# Substitutions in a nanobody against a Natranaeroarchaeum DUF7344 protein

The target is a DUF7344 domain-containing protein from Natranaeroarchaeum.

Target sequence: MGTHGRPASTERRSLTSGSGKRTSEIIRLLAPRRRQRLVAILEKRPATIDRHVVARTLVTEESDTNVPGSAAVQRVEIDLHHNHLPALDEAGVVQYDPERGTVQLRDTSQVKRVLAMVDRQRGYSSGL

Starting nanobody, numbered sequentially along the chain: EVQLVESGGGLVQAGGSLRLSCVASGITISNHVMAWYRQPPGNERDWVATIYPDGTHYADSVKGRFTVSRDNAKNTLYLQMNSLEPEDTATYYCWDDNNKIWGQGTLVTVSS

Here is the predicted structure of the unmutated complex.
């Protein structure tokens, strides 16, 4: 049942030839509602921000019911550290420093295009 | 008109203290999440401290030296800065997280 088959060199060239789809891949990365809220929190601040502050903001925004205070924040902070921030950093959406626990939205044309598309999905553009 | 106006910046020698003020008008900030940020010359704006209705959180670089507080009667946010170092030199900005607005900043220069 040996695998093989797919040479590493073909995959590398595939990535190069697929570069035109990076914006759509970032849009898919932002499908989770928590990631969309995370990016919205960062968008309003042209500054670095502490991961703990982001986690507390997310808990406040996501809670329509009473959730535990410090425990809920800690759980969200762990989820950010292990899941969302590494994924967004790897995709070039954020700059994440896990040792300092700080994050900043990257200021690139690609990120600006993605944010414009996410904002359009939120329906605040009235079409006038 | 909604505004945040910082004041209290100036020139201070290393080891000294300053208290910054951020006066809010057009909004009431008593239950808001408020923060202080700073922008050192030639650098990006960096987080300093946040005050919640029920607590505070500080950057490691200022913990133990800086204290954020608010006076609800004066609708004012404060940053008490003690044991100042030259590395604390920056323009300090007030941020209202509920309304997503910045103040205009106040310059702090710490000389050795």
């Amino acid at each position: 049942m040996g695998t093989h088959g797919r040479p590493a060199s073909t995959e590398r060239r595939s990535l190069t030839s697929g570069s035109g789809k990076r914006t759509s891949e970032i849009i898919r990365l932002l499908a989770p509602r928590r990631r969309q809220r995370l990016v919205a929190i960062l968008e309003k601040r042209p500054a670095t921000i502490d991961r703990h502050v982001v986690a507390r903001t997310l808990v406040t925004e996501e809670s329509d019911t009473n959730v535990p205070g410090s425990a809920a924040v800690q759980r969200v902070e762990i989820d950010l550290h292990h899941n969302h921030l590494p994924a967004l950093d790897e995709a070039g959406v954020v700059q994440y420093d896990p040792e300092r626990g700080t994050v900043q939205l990257r200021d690139t044309s690609q990120v600006k295009r993605v944010l414009a598309m996410v904002d359009r999905q939120r329906g605040y553009s009235s079409g006038l | 008109e909604v505004q945040l106006v910082e004041s209290g910046g100036g020139l201070v020698q290393a080891g000294g203290s300053l208290r910054l003020s951020c006066v809010a008008s057009g909004i009431t900030i008593s239950n808001h999440v408020m923060a202080w940020y700073r922008q050192p010359p030639g650098n990006e704006r960096d987080w300093v401290a946040t005050i919640y209705p029920d607590g505070t959180h500080y950057a490691d670089s200022v913990k133990g030296r800086f204290t954020v507080s608010r006076d609800n009667a004066k609708n004012t946010l404060y940053l008490q800065m003690n044991s100042l170092e030259p590395e604390d030199t920056a323009t300090y900005y007030c941020w209202d997280d509920n309304n997503k607005i910045w103040g205009q900043g106040t310059l702090v220069t710490v000389s050795s």

Every structure and effect described here comes from a computed prediction of the interface, with nothing measured.

## Tyr52 to Thr

With Tyr52 to Thr in the binder's CDR2, the modelled interface deteriorates sharply. The tyrosine lies against target Arg56, and the candidate has no reliable pose, which suggests that the starting design leans on this contact.

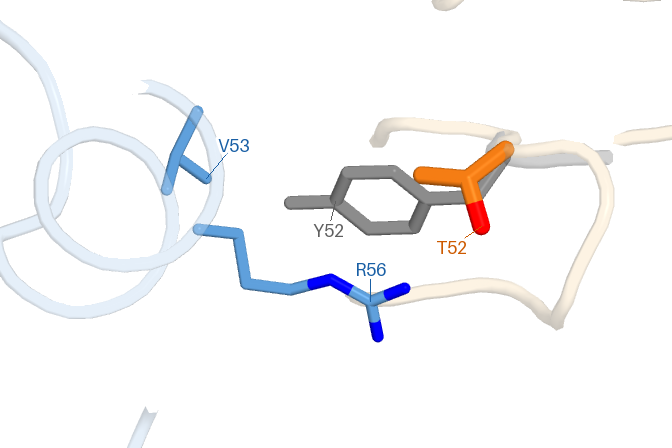
Tyr52 to Thr on the earlier pose, with the old side chain gray, the new one orange, and target Val53 and Arg56 blue. Here and below, any dashes link polar atoms that lie close in one sampled model; the discussion ignores those that don't recur across predictions.

## Thr50 to Ser, Tyr52 to Phe

The modelled interface deteriorates with these two conservative substitutions. Binder Thr50, which grazes target Val53, loses a methyl group, while the ring against target Arg56 loses its hydroxyl. The resulting pose is uncertain, and either loss could be responsible.

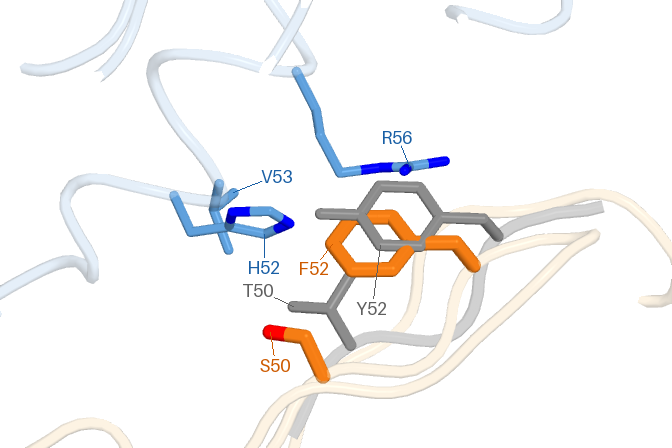
Thr50 to Ser and Tyr52 to Phe, with target His52, Val53 and Arg56.

## Tyr52 to Asp, Trp95 to Leu

This pair makes the modelled interface much worse. It removes two aromatic side chains that rest on target arginines, Tyr52 on Arg56 and Trp95 on Arg45. Aspartate could in principle pair with arginine, but no dependable pose supports that.

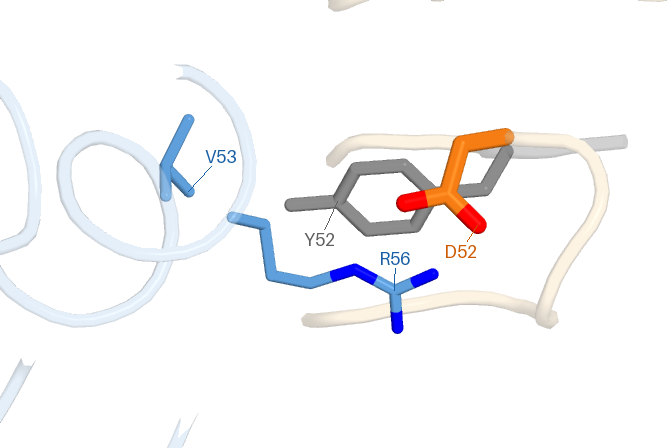
Tyr52 to Asp on the earlier pose, beside target Val53 and Arg56.

## Ala59 to Met, Asn98 to Thr

Here the modelled interface improves, and both substitutions enter the running best. Neither binder position touches the target consistently, before or after, so the contacts leave the gain unexplained.

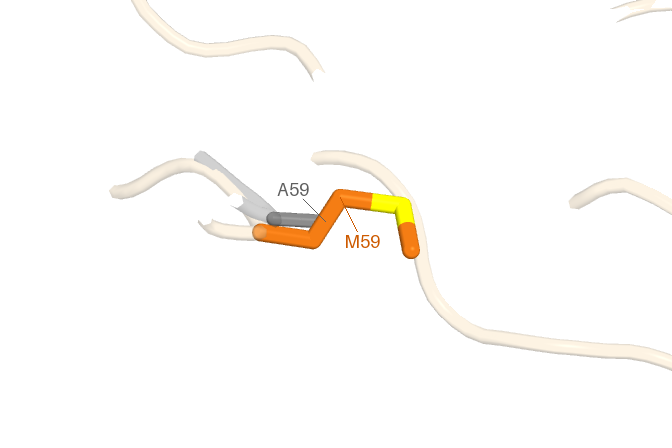
Ala59 to Met, with no target residue near enough to draw.

## Asp54 to Asn, Asp97 to Glu

Changing both aspartates causes a large deterioration in the modelled interface and leaves the pose unresolved. Binder Asp54 forms a salt bridge with target Arg56, and binder Asp97 with target Arg45. Asparagine removes one charge and glutamate lengthens the reach of the other, so lost charge or altered geometry may be the cause.

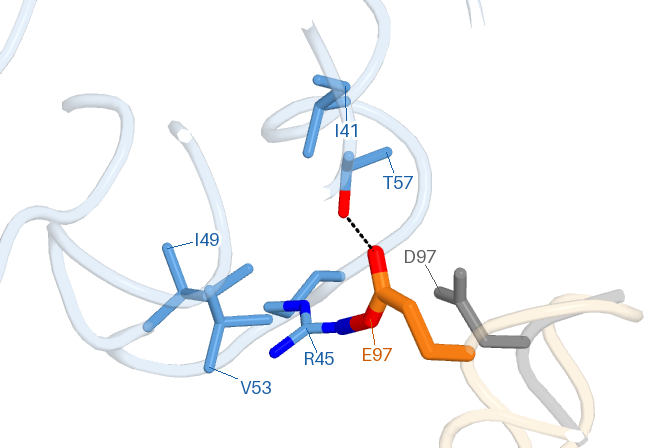
Asp97 to Glu among target Arg45, Ile49, Val53 and Thr57.

## Tyr52 to His, Asp97 to Val

The modelled interface deteriorates badly in this candidate, which cannot be placed with confidence. Histidine offers target Arg56 a smaller ring, and valine cannot keep the salt bridge to target Arg45. Both could contribute.

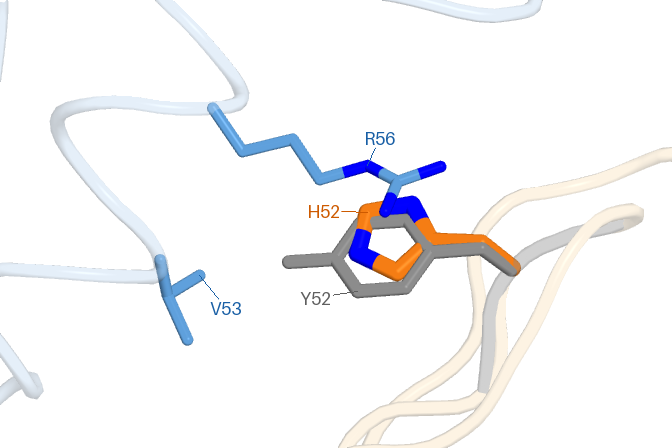
Tyr52 to His on the earlier pose, near target Val53 and Arg56.

## Tyr52 to Gly, Lys100 to Tyr

Together these substitutions leave the modelled interface far poorer. Binder Tyr100 lies against target Lys44 and Arg45, but Gly52 gives up the contact with target Arg56, which binder Val33 now meets. Binder His57 also switches its hydrogen bond from target Asp50 to His52. Glycine may loosen CDR2, although its effect is not isolated.

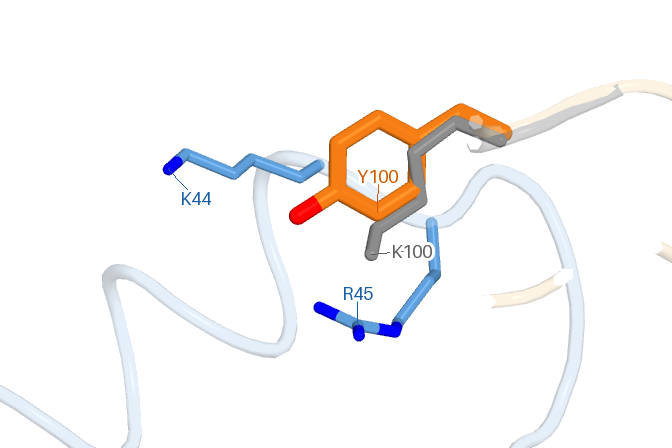
Lys100 to Tyr by target Lys44 and Arg45, with the old binder laid onto the new pose.

## Tyr52 to Thr, Lys100 to Leu

The modelled interface improves, making this candidate the running best. Binder Lys100 touches target Lys44 but holds a positive charge near target Arg45. Leucine nestles against both, plausibly relieving repulsion, while Thr52 keeps the contact with target Arg56. Binder Val33 gains target Val53, and binder Trp95 leaves target Arg45.

Tyr52 to Thr alone is damaging in the starting design, so its effect seems to depend on context, whether Leu100 or the inherited Met59 and Thr98.

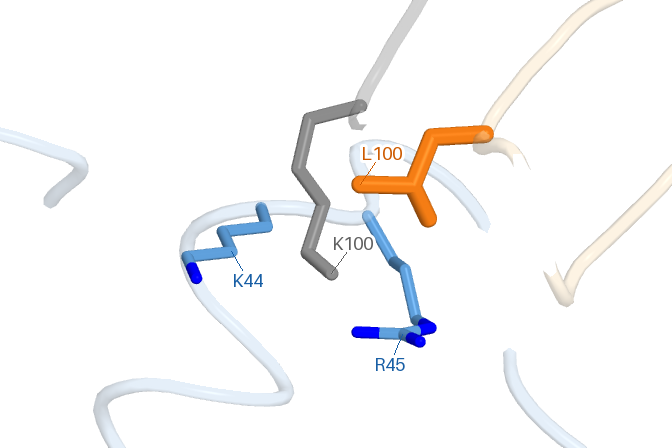
Lys100 to Leu beside target Lys44 and Arg45.

## Pro53 to Asp, Leu100 to Glu

Adding these two acids degrades the modelled interface severely. They look complementary, since binder Pro53 rests on target Arg56 and binder Leu100 on target Lys44 and Arg45, yet no convincing pose emerges. Nonpolar contact, or the loop shape that proline imposes, may matter more here than opposite charge.

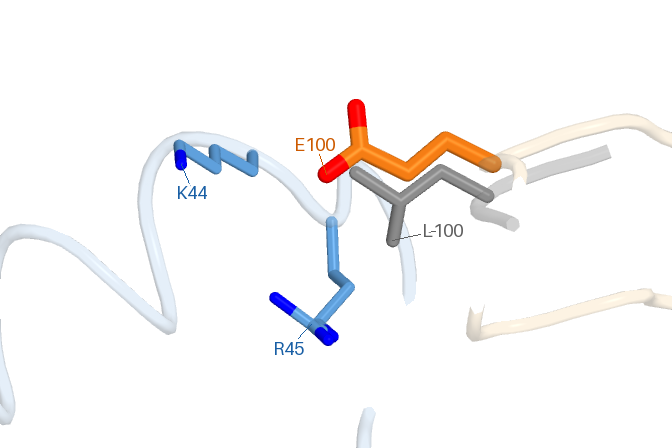
Leu100 to Glu with target Lys44 and Arg45.

## Thr52 to Lys, Leu100 to Ser

The modelled interface deteriorates steeply, and the nanobody adopts a different pose. Binder Lys52 hydrogen-bonds to the backbone of target Glu43 instead of meeting Arg56, and Ser100 finds no lasting partner. Repulsion from that arginine and loss of the leucine's packing are both plausible causes.

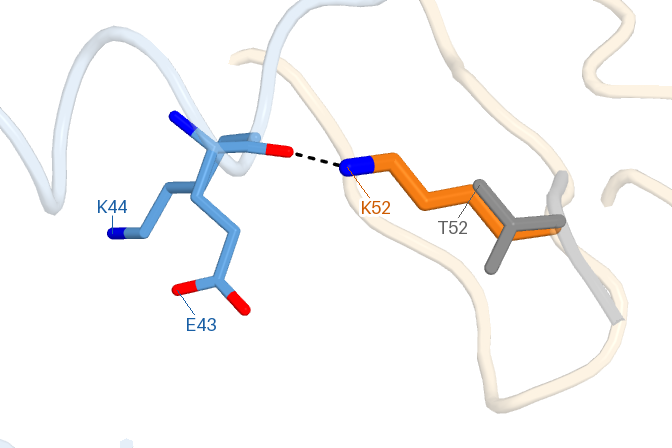
Thr52 to Lys near target Glu43 and Lys44, with the old binder laid onto the new pose.

## His57 to Asn, Met59 to Asp

These CDR2 substitutions improve the modelled interface, and both are carried forward. Binder position 57 trades packing against target His52 for a hydrogen bond to target Asp50. Where Met59 only brushes target Arg100, Asp59 forms a salt bridge. Binder Asp54 also picks up target His52, so a better matched polar network probably explains the joint gain.

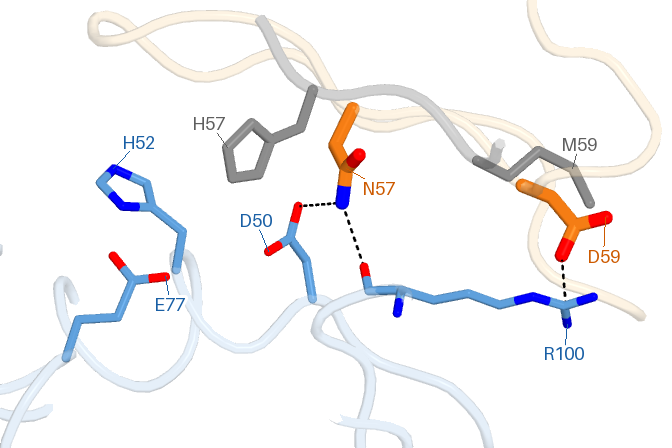
His57 to Asn and Met59 to Asp, with target Asp50, His52, Glu77 and Arg100.

## Pro53 to Gln, Asp97 to Gln

With glutamine at both positions, the modelled interface deteriorates greatly and the pose becomes doubtful. The binder loses the rigid proline against target Arg56 and the charge that pairs with target Arg45. A flexible, neutral amide may be a poor substitute at either site.

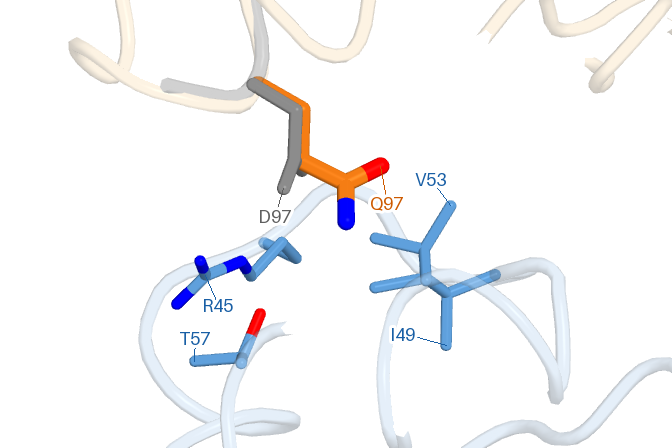
Asp97 to Gln on the earlier pose, with target Arg45, Ile49, Val53 and Thr57.

## Thr50 to Ser, Asp97 to Arg

This candidate's modelled interface is far worse, with no settled pose. Binder Thr50 only skims target Asp50 and Val53, whereas Arg97 would put a like charge beside target Arg45 in place of a salt bridge. The reversal is the likelier culprit, though the serine cannot be cleared.

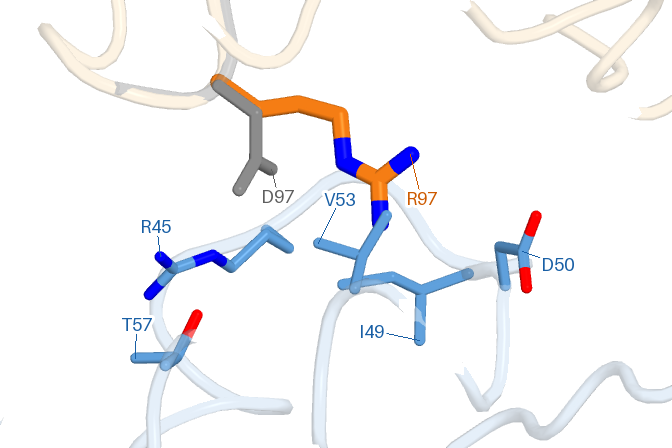
Asp97 to Arg on the earlier pose, near target Arg45, Asp50 and Val53.

## Asp59 to Asn, Leu100 to Ile

The modelled interface deteriorates under these modest changes. Binder Asn59 reduces the salt bridge with target Arg100 to a glancing touch. Binder Ile100, branched nearer the backbone than leucine, keeps target Arg45 but loses Lys44. Either loss could account for the result.

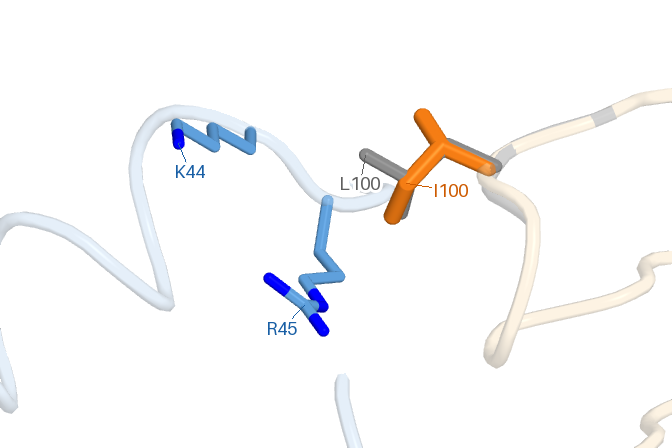
Leu100 to Ile next to target Lys44 and Arg45.

## Thr52 to Trp, Trp95 to Leu

A large deterioration of the modelled interface follows. Binder Trp52 reaches target His52 and Arg56, but the pose shifts and binder Pro53 comes off that arginine. Leu95 keeps neither of the tryptophan's contacts with target Arg45 and Pro46. There may be too much bulk at one site, too little at the other, or both.

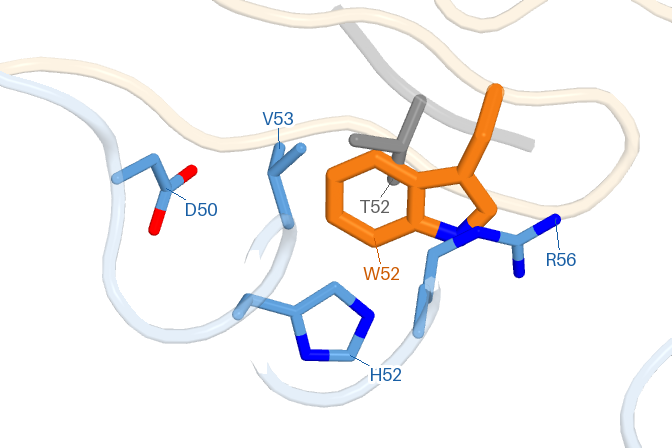
Thr52 to Trp among target Asp50, His52, Val53 and Arg56.

## Asp54 to Glu, Leu100 to Gly

The modelled interface suffers heavily, and no trustworthy pose remains. Binder Asp54 bonds to both target His52 and Arg56, an arrangement that a longer acid may not reproduce. Glycine also strips away the side chain covering target Lys44 and Arg45.

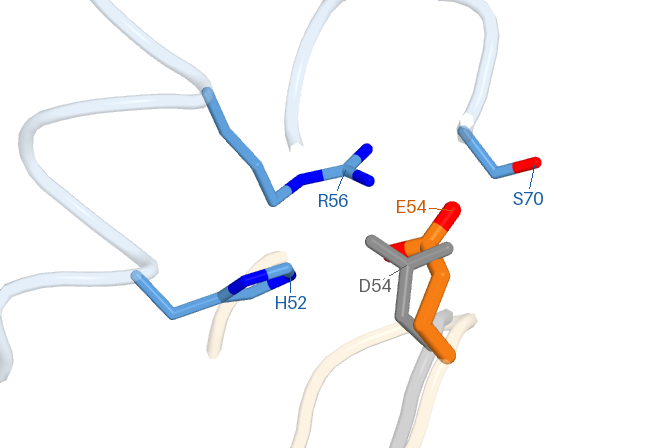
Asp54 to Glu on the earlier pose, with target His52, Arg56 and Ser70.

## Val33 to Pro

On its own, Val33 to Pro in CDR1 improves the modelled interface and joins the running best. Proline touches target Val53 just as valine does, so the benefit may come from subtly reseating the binder. Binder Tyr37 moves from target Pro46 to Ala47, binder Thr50 settles against target Asp50, and binder Trp47 gains a backbone hydrogen bond to target Arg100. In exchange, Trp47 leaves target Thr48 and Trp95 leaves target Arg45.

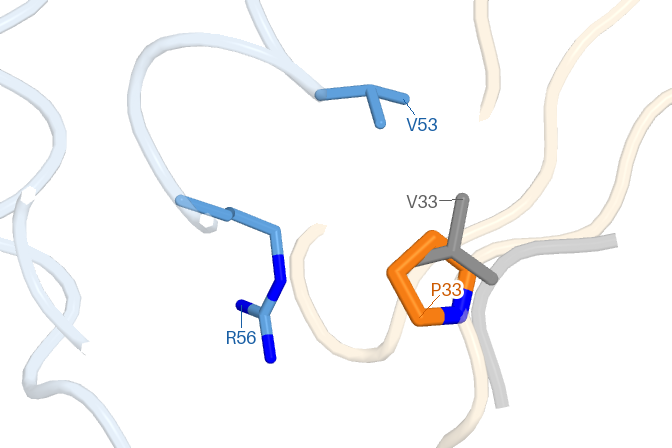
Val33 to Pro beside target Val53 and Arg56.

## Leu100 to Asp

Leu100 to Asp alone makes the modelled interface deteriorate sharply, leaving the pose undetermined. Although target Lys44 and Arg45 are both positive, a short acid cannot replace the leucine. The binder probably meets the hydrocarbon stems of these residues more than their charged tips.

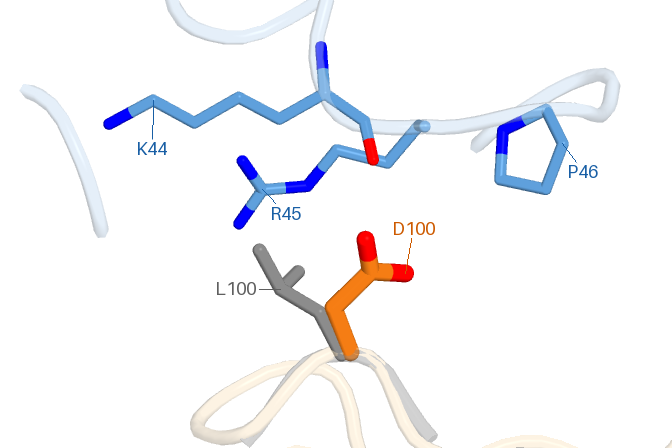
Leu100 to Asp on the earlier pose, with target Lys44, Arg45 and Pro46.

## Asn31 to Leu, Leu100 to Arg

The modelled interface deteriorates greatly, and the nanobody docks differently. Binder position 31 loses its faint contact with target Arg56, while binder Arg100 abandons target Lys44 and Arg45 for a salt bridge and a hydrogen bond with target Asp64. Repulsion from the basic pair may drive the move.

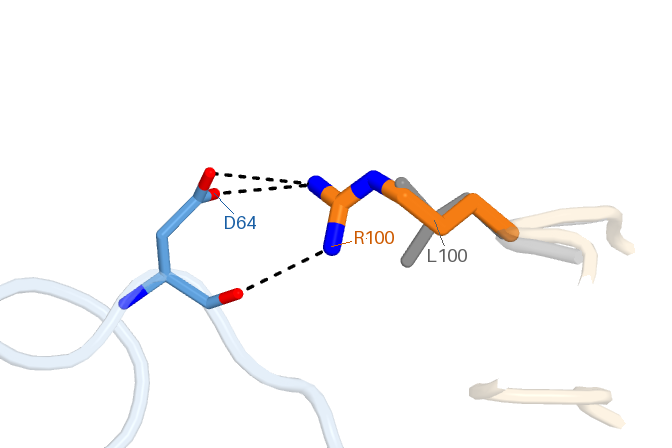
Leu100 to Arg by target Asp64, with the old binder laid onto the new pose.

## The overall best design

The best design is the candidate that adds Val33 to Pro. Relative to the start it also carries Tyr52 to Thr, His57 to Asn, Ala59 to Asp, Asn98 to Thr and Lys100 to Leu. Its modelled interface is much improved and confidently predicted.

Final sequence: EVQLVESGGGLVQAGGSLRLSCVASGITISNHPMAWYRQPPGNERDWVATITPDGTNYDDSVKGRFTVSRDNAKNTLYLQMNSLEPEDTATYYCWDDTNLIWGQGTLVTVSS

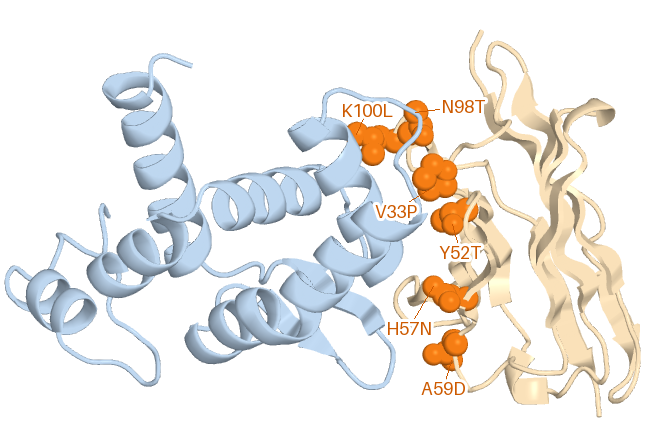
The final complex, with the target pale blue, the binder pale orange and side chains that differ from the start as orange spheres.

## What this target wants from a binder

The predictions favor well-placed aspartates facing the target's arginines: binder Asp54 at Arg56, Asp97 at Arg45, and Asp46 and Asp59 at Arg100. Every candidate that alters Asp54, Asp59 or Asp97 fares worse, though always with a second substitution. Small polar residues, binder Thr50 and Asn57, supply hydrogen bonds to target Asp50.

For packing, the predictions favor binder Leu100 against target Lys44 and Arg45, Pro33 against target Val53, and Thr52 and Pro53 against target Arg56, with the threonine succeeding only alongside Leu100. The binder's framework aromatics complete the surface, Tyr37 and Trp102 along target Pro46 to Thr48, and Trp47 on target Asp50 and Thr102.

The clearest thing the predictions disfavor is charge at binder position 100, even where it looks complementary. Paired substitutions also caution against tiny side chains there, against glycine, charge or tryptophan at binder position 52, and against replacing binder Thr50, Pro53 or Trp95.